Mutating a nanobody against an HD domain-containing protein

The target is an HD domain-containing protein from Actinomycetaceae, possibly a single domain of it.

Target sequence: MMVSAHEAFEPALEFVRRHLLSDERVVDGKTVSASSRRYRFEHSLRVARIGRLVAQGEGLDEHLLALGCLLHDVGKFDAQRPVDHGRAGALSANDFLQELGLADSQRLEIVQGIAMHTDDLWNPRPDDEGTCCDSTGRPYLVFDHEPSVLAQSIGDCDNIDRFGAYRVADTLKYVKFLELSTDQQRSWLSSYQTKLDRLWEQECSTATATRLWREAVDVQRAFFGRLATEVTA

Starting nanobody sequence: EVQLLESGGGLVQPGGSLRLSCAASGRTSDIDSMAWFRQAPGKERELVSEINSDGRRLYADSVKGRFTISRDNSKNTLYLQMNSLKPEDTAVYYCNAEVMFRPGVKDYWGQGTLVTVSS

Computed backbone of the complex, before any changes:
């Protein structure tokens, strides 16, 4: 039985919930924390919402893009190398969507977008150790065609979420900002503001995504710009 | 794509020194910043030191004054000179590179090198 991308969304939400929130996930010999799992699940929901906005602005298939965005990180904990988690997720998403009955052309379109979202490469390169497989030994998918704009938009939506307001708290925690000396705070803020300016200049695959990207970066620029003045005062 | 290969870890007595290296290969021209992280058993991965594209450096308080980060841009190699080592420095040390891709940044990680400081 065939299902539309619209009908697939709720089953996909449950699939992602089960795959990301399982306590049995292990990376680098350690169980992935509950907070890391929740973050990844909530991130997937935000990226799907961004996907709807991009599709609306570009006249793309809103339900298909949101579906691909929702599924994009389902393989986050399944790859031997972190950069390959898109490829691992594409395997799982492909199986799920095929069983669900999504049309083959739609399935392959978003699965290619999922596979490439980490590094813009939709076909794996074997390393000297032959790592072209997920953590269970399954070979990654290979594609014989250029990705569509919709497929490329999945990675754009992921990047937009990574640099929005939610990231401010995560960034400050990651560098342990409050434990830095005043001189280190000033130096880091100066460097980070320069980085944000360079990020602002980048472009996504679509005009809508580029606008959303710049809006996300502008929120960070405003926050860290104000923080820099407060630290120097 | 960027690949990172760490070396220089090992077993050392307290007060000793080690020098870690991280060789970057691939699309290294887009690397914005490089860093060392470490993860001790049972603990979260933590930032040890970072060097940005403009040469500014950041150190965790626990290593400030003992560790020195440096980067040789011509060789695309990151170094960490670790002096006055303490048992608390025992951890797997990871090289990290943030690479500017369009749009955004992507993090690349090495496989890690073990440093053991044993009395």
């Amino acid at each position: 039985m065939m299902v539309s991308a619209h009908e697939a969304f709720e089953p996909a939400l449950e699939f992602v919930r089960r795959h990301l929130l399982s306590d049995e996930r292990v990376v680098d010999g350690k169980t992935v924390s509950a907070s890391s799992r929740r973050y990844r699940f909530e991130h997937s929901l935000r990226v799907a919402r961004i996907g709807r906005l991009v599709a609306q602005g570009e006249g793309l298939d809103e339900h298909l893009l949101a579906l691909g965005c929702l599924l994009h990180d389902v393989g986050k904990f399944d790859a031997q190398r972190p950069v390959d988690h898109g490829r691992a997720g594409a395997l799982s998403a492909n199986d799920f969507l095929q069983e669900l009955g999504l049309a083959d052309s739609q399935r392959l379109e978003i699965v290619q977008g999922i596979a490439m979202h980490t590094d813009d490469l939709w076909n794996p390169r074997p390393d000297d150790e032959g790592t072209c497989c997920d953590s269970t030994g399954r070979p990654y998918l290979v594609f014989d065609h250029e990705p569509s704009v919709l497929a490329q938009s999945i990675g754009d939506c992921d990047n937009i979420d990574r640099f929005g307001a939610y990231r401010v708290a995560d960034t400050l925690k990651y560098v342990k900002f409050l434990e830095l000396s005043t001189d280190q705070q000033r130096s880091w803020l100066s460097s980070y503001q320069t980085k944000l300016d360079r990020l602002w200049e980048q472009e996504c695959s679509t005009a809508t995504a580029t606008r959303l990207w710049r809006e996300a970066v502008d929120v960070q620029r405003a926050f860290f710009g104000r923080l820099a003045t407060e630290v120097t005062a | 794509e960027v690949q990172l290969l760490e070396s220089g870890g090992g077993l050392v007595q307290p007060g000793g020194s080690l020098r870690l290296s991280c060789a970057a290969s691939g699309r290294t021209s887009d690397i914005d910043s490089m860093a060392w992280f470490r993860q001790a058993p049972g603990k979260e991965r933590e930032l040890v030191s970072e060097i940005n594209s403009d040469g500014r450096r950041l150190y965790a308080d626990s290593v400030k004054g003992r560790f020195t980060i440096s980067r040789d841009n011509s060789k695309n190699t990151l170094y960490l000179q670790m002096n006055s080592l303490k048992p608390e420095d025992t951890a797997v040390y990871y090289c990290n590179a943030e690479v500017m891709f369009r749009p955004g940044v992507k993090d690349y990680w090495g496989q890690g090198t073990l440093v053991t400081v044993s009395s």

None of these binders has been made or tested, so every structure and binding effect is a prediction.

The first candidate combines R56→V in CDR2 with K106→R in CDR3, numbering sequentially along the chain. R56 hydrogen-bonds to target S190, while K106 bonds to the backbone of target H117 and rests against T118. The pair is predicted to strengthen binding greatly, and the candidate becomes the running best. V56 sits against target S187 and W188, and R106 bonds to the backbone of target T118. A compact nonpolar group may suit the surface beside the tryptophan, but neither mutation can be credited alone.

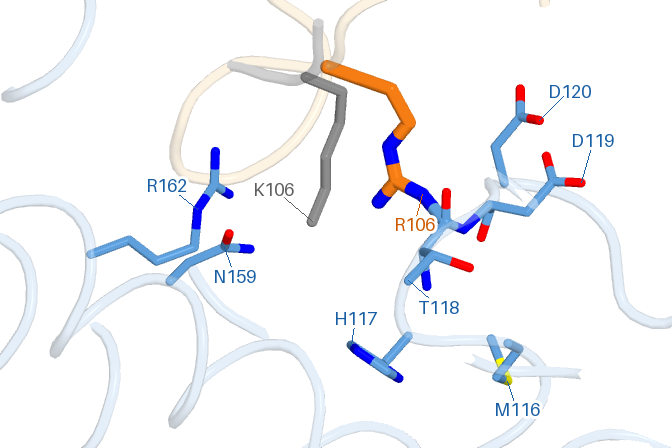
K106→R is shown near target H117, T118 and R162, with the old side chain gray, the new one orange and target residues blue. The close-ups each come from a single predicted structure, whose polar contacts are dashed; some don't hold up in repeat predictions, and the text doesn't count them.

Next comes F101→R, replacing a CDR3 ring that lies against target D120. Predicted binding is about the same, so F101 stays. The arginine only grazes target D120 and Q202, forming no salt bridge despite the nearby acid.

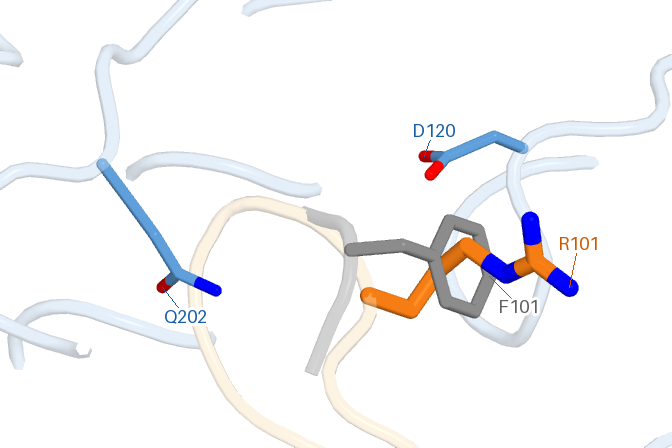
F101→R is shown with target D120 and Q202.

R27→M in CDR1 is paired with G104→Q in CDR3. R27 forms a salt bridge with target D120, and the G104 backbone hydrogen-bonds to target Q202. This candidate is predicted to weaken binding sharply and is dropped. It cannot be placed reliably on the target, so a lost salt bridge and crowding at position 104 are only possible explanations.

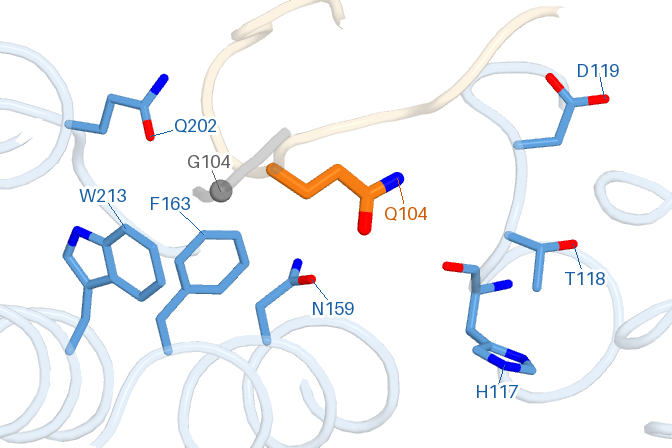
G104→Q is laid onto the earlier pose, near target N159, F163 and Q202.

M100→Q changes a CDR3 side chain that lies across target K195, R198 and L199. The mutation is predicted to weaken binding, and methionine is retained. Glutamine merely brushes target Q202. Its polar amide is probably a poor match for a surface made of leucine and the hydrocarbon stems of lysine and arginine.

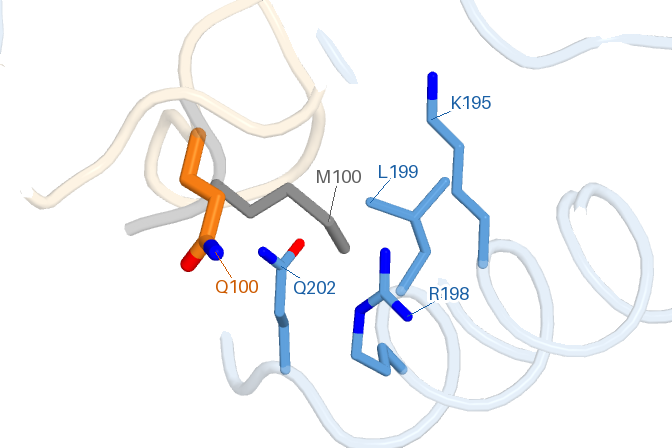
M100→Q is shown with target K195, R198, L199 and Q202.

P103→V replaces a CDR3 proline that touches target E203, C204 and W213 and bonds through its backbone to N159. Valine is predicted to strengthen binding and joins the running best. It keeps the backbone bond and the contacts with target C204 and W213, and now also presses against N159. The binder's F101 gains a backbone bond to target Q202, suggesting that the loop settles better without proline's rigid ring.

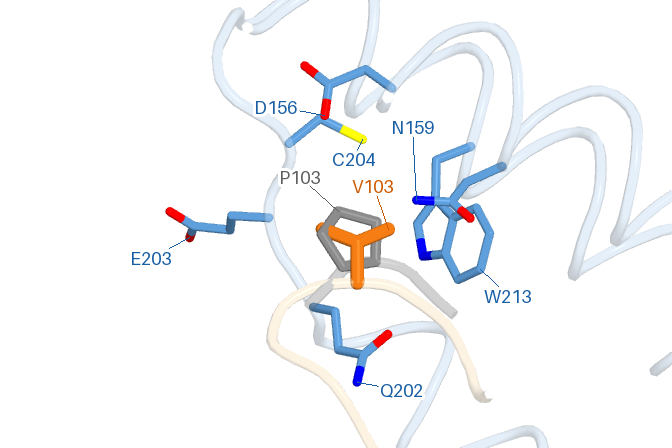
P103→V is shown with target N159, C204 and W213.

Back in CDR2, V56→N alters the valine resting on target S187. Binding is predicted to change little, and valine stays. Asparagine hydrogen-bonds to target S187 and S191, but polar groups must shed water to pair up, which may cancel the gain.

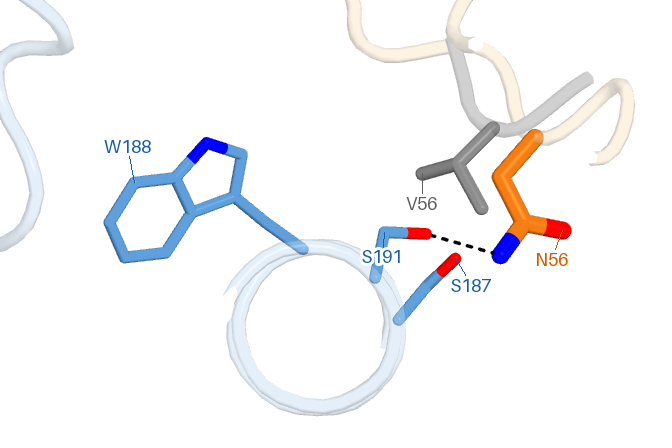
V56→N is shown with target S187, W188 and S191.

Another candidate carries S53→N in CDR2 and R102→T in CDR3. S53 hardly reaches target R198, whereas R102 forms salt bridges with target D120 and D156 and bonds to the E203 backbone. Much weaker binding is predicted, and both mutations are discarded. No dependable bound structure emerges. Removing a positive charge from between acidic residues is the likelier cause, though it is not tested alone.

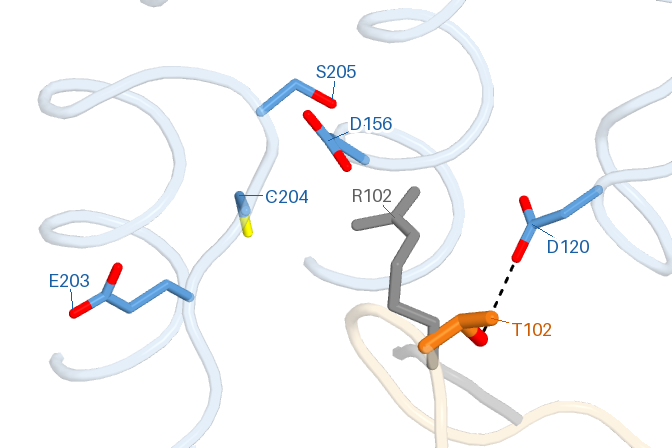
R102→T is shown with target D120, D156 and E203.

N96→F and F101→N both fall in CDR3. N96 has no consistent contact with the target, while F101 touches target D119 and bonds through its backbone to Q202. Together they are predicted to weaken binding greatly, so the running best stands. N101 keeps the backbone bond, but the binder's R102 loses its links to target D156 and E203. A bulky ring at the base of the loop may disturb its shape, although N101 could also contribute.

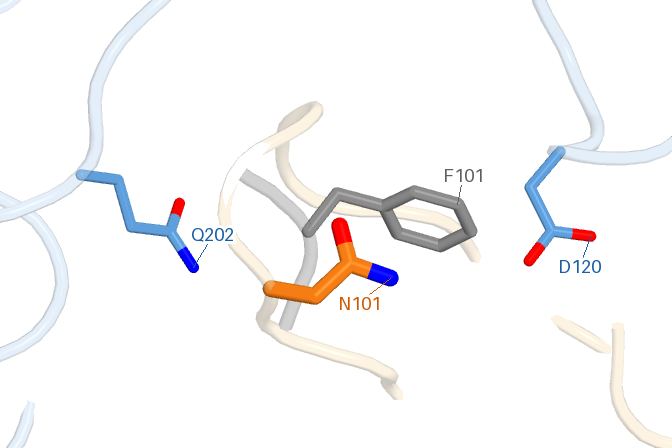
F101→N is shown near target D120 and Q202, with the old binder laid onto the new pose.

G104→D, on its own, replaces the glycine whose backbone bonds to target Q202. Predicted binding weakens severely, and glycine is kept. The modelled complex is too uncertain to supply contacts. Glycine takes little room and allows unusual backbone angles, and this position may need either property.

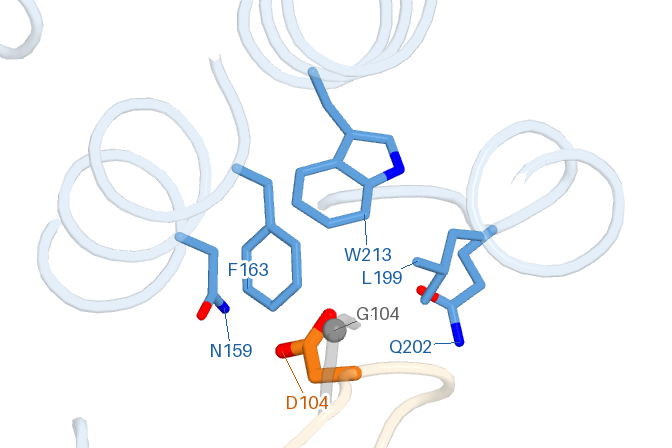
G104→D is laid onto the earlier pose, near target N159, F163 and Q202.

Y59→L changes a CDR2 residue whose backbone hydrogen-bonds to target Q184. With no appreciable effect on predicted binding, it is not adopted. Leucine makes the same bond, so the side chain probably matters little here.

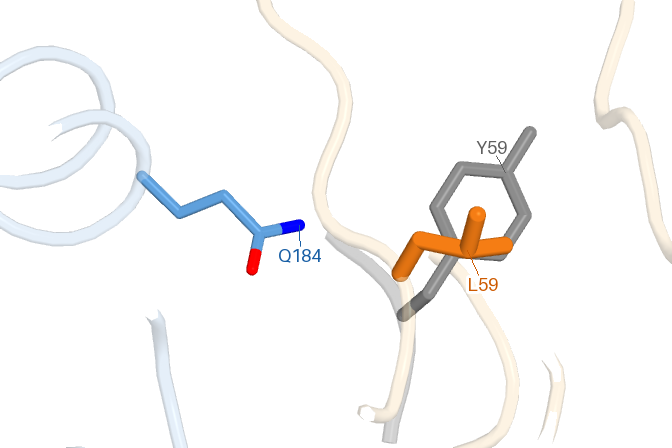
Y59→L is shown with target Q184.

D54→S in CDR2 comes with G104→P in CDR3. D54 hydrogen-bonds to target S191, and G104 has its backbone bond to target Q202. The combination is predicted to weaken binding substantially and is set aside. The nanobody shifts on the target, with S54 scarcely reaching target S191 and P104 leaning on target N159 without the Q202 bond. Proline restricts the backbone and lacks an amide hydrogen, which could explain the loss, but the serine may share responsibility.

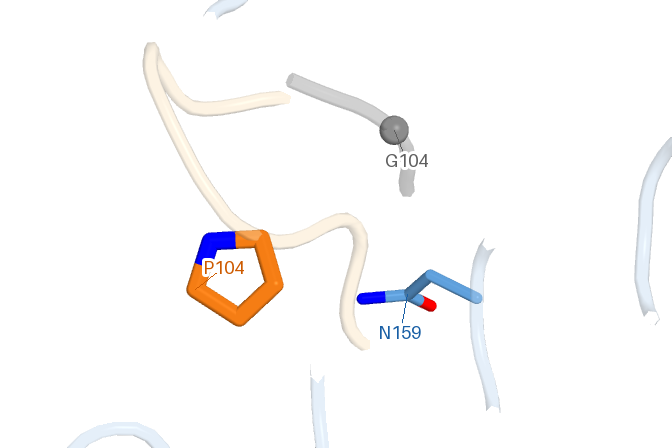
G104→P is shown near target N159, with the old binder laid onto the new pose.

D32→Y in CDR1 is combined with Y59→H in CDR2. D32 forms salt bridges with target K195 and R198, and the Y59 backbone bonds to target Q184. Predicted binding holds level, and neither mutation is carried forward. H59 preserves the backbone bond, while Y32 lies against target K195 and R198. Contact with the ring may roughly repay the lost salt bridges.

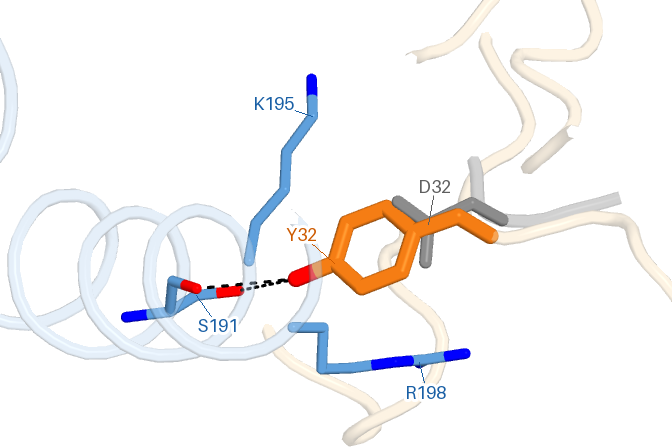
D32→Y is shown with target S191, K195 and R198.

L58→F enlarges a CDR2 side chain nestled among target V175, L180 and W188. It is predicted to weaken binding markedly, so leucine remains. Phenylalanine touches target L180 and Q184 instead, while the binder's D54 loses its bond to target S191 and V56 loses contact with target S187. The ring seems too bulky for this hydrophobic patch and may displace its neighbors.

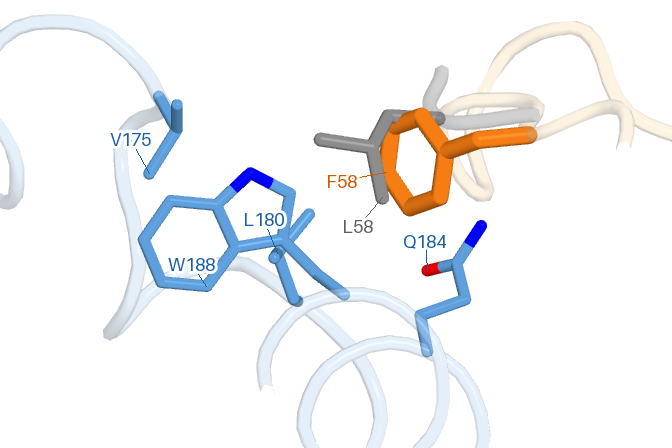
L58→F is shown with target V175, L180, Q184 and W188.

F101→V removes the CDR3 ring that touches target D119, at a residue whose backbone bonds to target Q202. The prediction is essentially unchanged binding, and the running best keeps F101. Valine retains the backbone bond, suggesting, as arginine does here, that the ring is dispensable.

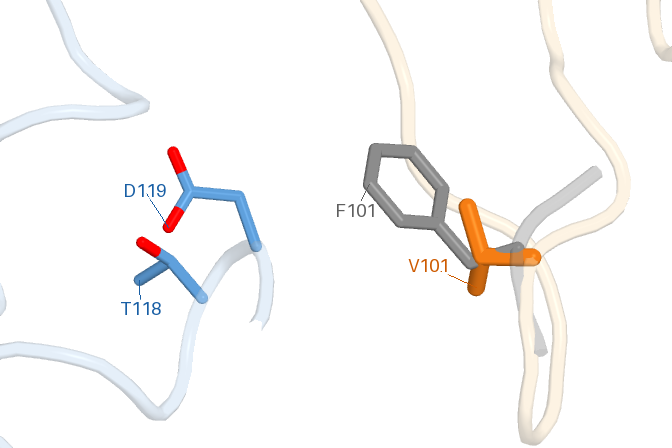
F101→V is shown with target T118 and D119.

R102→A and G104→L are made together in CDR3. R102 engages target D120, D156 and E203, and G104 bonds to target Q202. A large weakening of binding is predicted, and the candidate is dropped. It has no trustworthy bound arrangement to inspect. Either the missing charge or the added bulk could be responsible, in line with the other candidates altered at these positions.

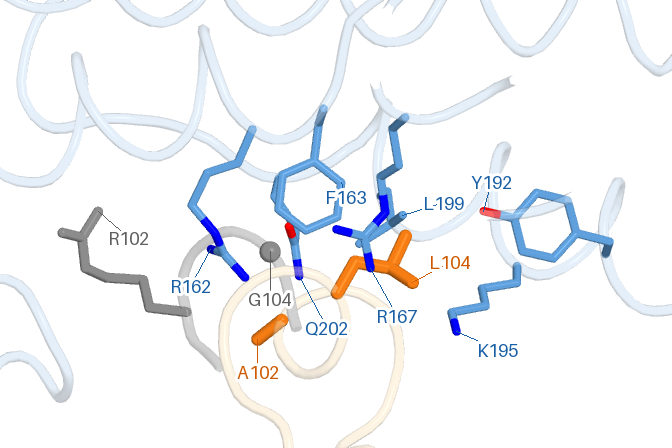
R102→A and G104→L are laid onto the earlier pose, with target F163, L199 and Q202 among the residues drawn.

D32→W replaces the CDR1 aspartate paired with target K195 and R198. This mutation is predicted to strengthen binding and enters the running best. Tryptophan spreads over target T194, K195 and R198, and the binder's M100 gains contact with R198. The larger ring system reaches T194 where tyrosine does not, and this broader coverage may be what outweighs the lost salt bridges.

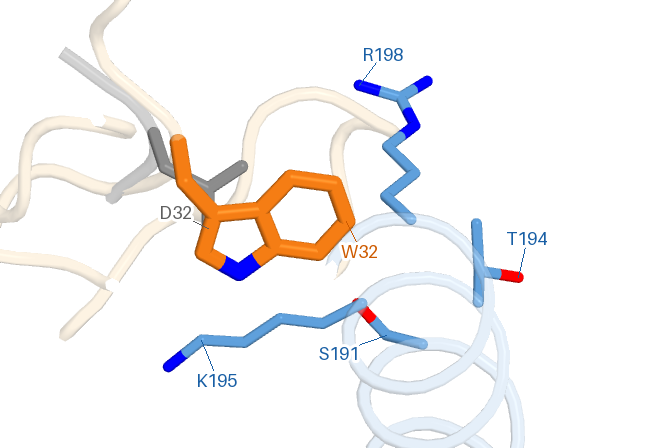
D32→W is shown with target T194, K195 and R198.

V56→M lengthens the CDR2 side chain that now touches target S187 and S191. Binding is predicted to stay much as it is, and valine is retained. Methionine keeps both contacts and adds target W188, but the cost of ordering a flexible chain may offset the extra contact.

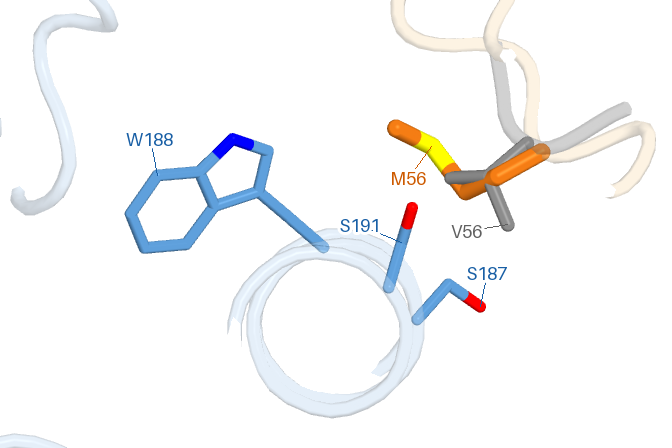
V56→M is shown with target S187, W188 and S191.

The best design overall carries D32→W, R56→V, P103→V and K106→R. It is predicted to bind far more strongly than the starting nanobody, and its interface is modelled with confidence.

Final nanobody sequence: EVQLLESGGGLVQPGGSLRLSCAASGRTSDIWSMAWFRQAPGKERELVSEINSDGVRLYADSVKGRFTISRDNSKNTLYLQMNSLKPEDTAVYYCNAEVMFRVGVRDYWGQGTLVTVSS

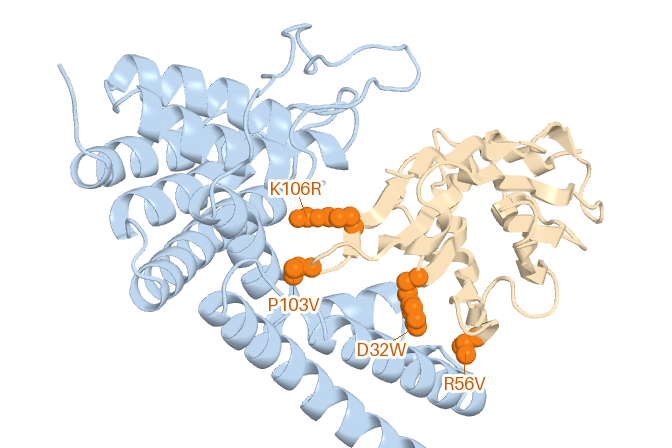
The final complex shows the target in pale blue and the binder in pale orange, with side chains that differ from the start as orange spheres.

Against this target, the predictions favor a CDR3 that combines nonpolar contact, backbone hydrogen bonds and well-placed positive charge. M100 covers target R198 and L199, valine at 103 fits against target N159, C204 and W213, and G104 bonds to target Q202. R102 pairs with target D120 and D156, and R106 with target D158, although neither arginine is tested in isolation.

Outside that loop, the predictions favor a broad aromatic side chain at binder position 32, lying over target T194, K195 and R198, and leucine at 58 against target V175, L180 and W188. Binder position 56 accepts valine, asparagine or methionine about equally. Positions 59 and 101, which can bond through their backbones, tolerate each single mutation tried.

The changes to avoid in the binder are a polar amide at 100, a bulky ring at 58, replacement of G104 and probably loss of the charge at 102, along with the pairing of N96→F and F101→N. Every candidate that alters R102 or G104 is predicted to bind far more weakly.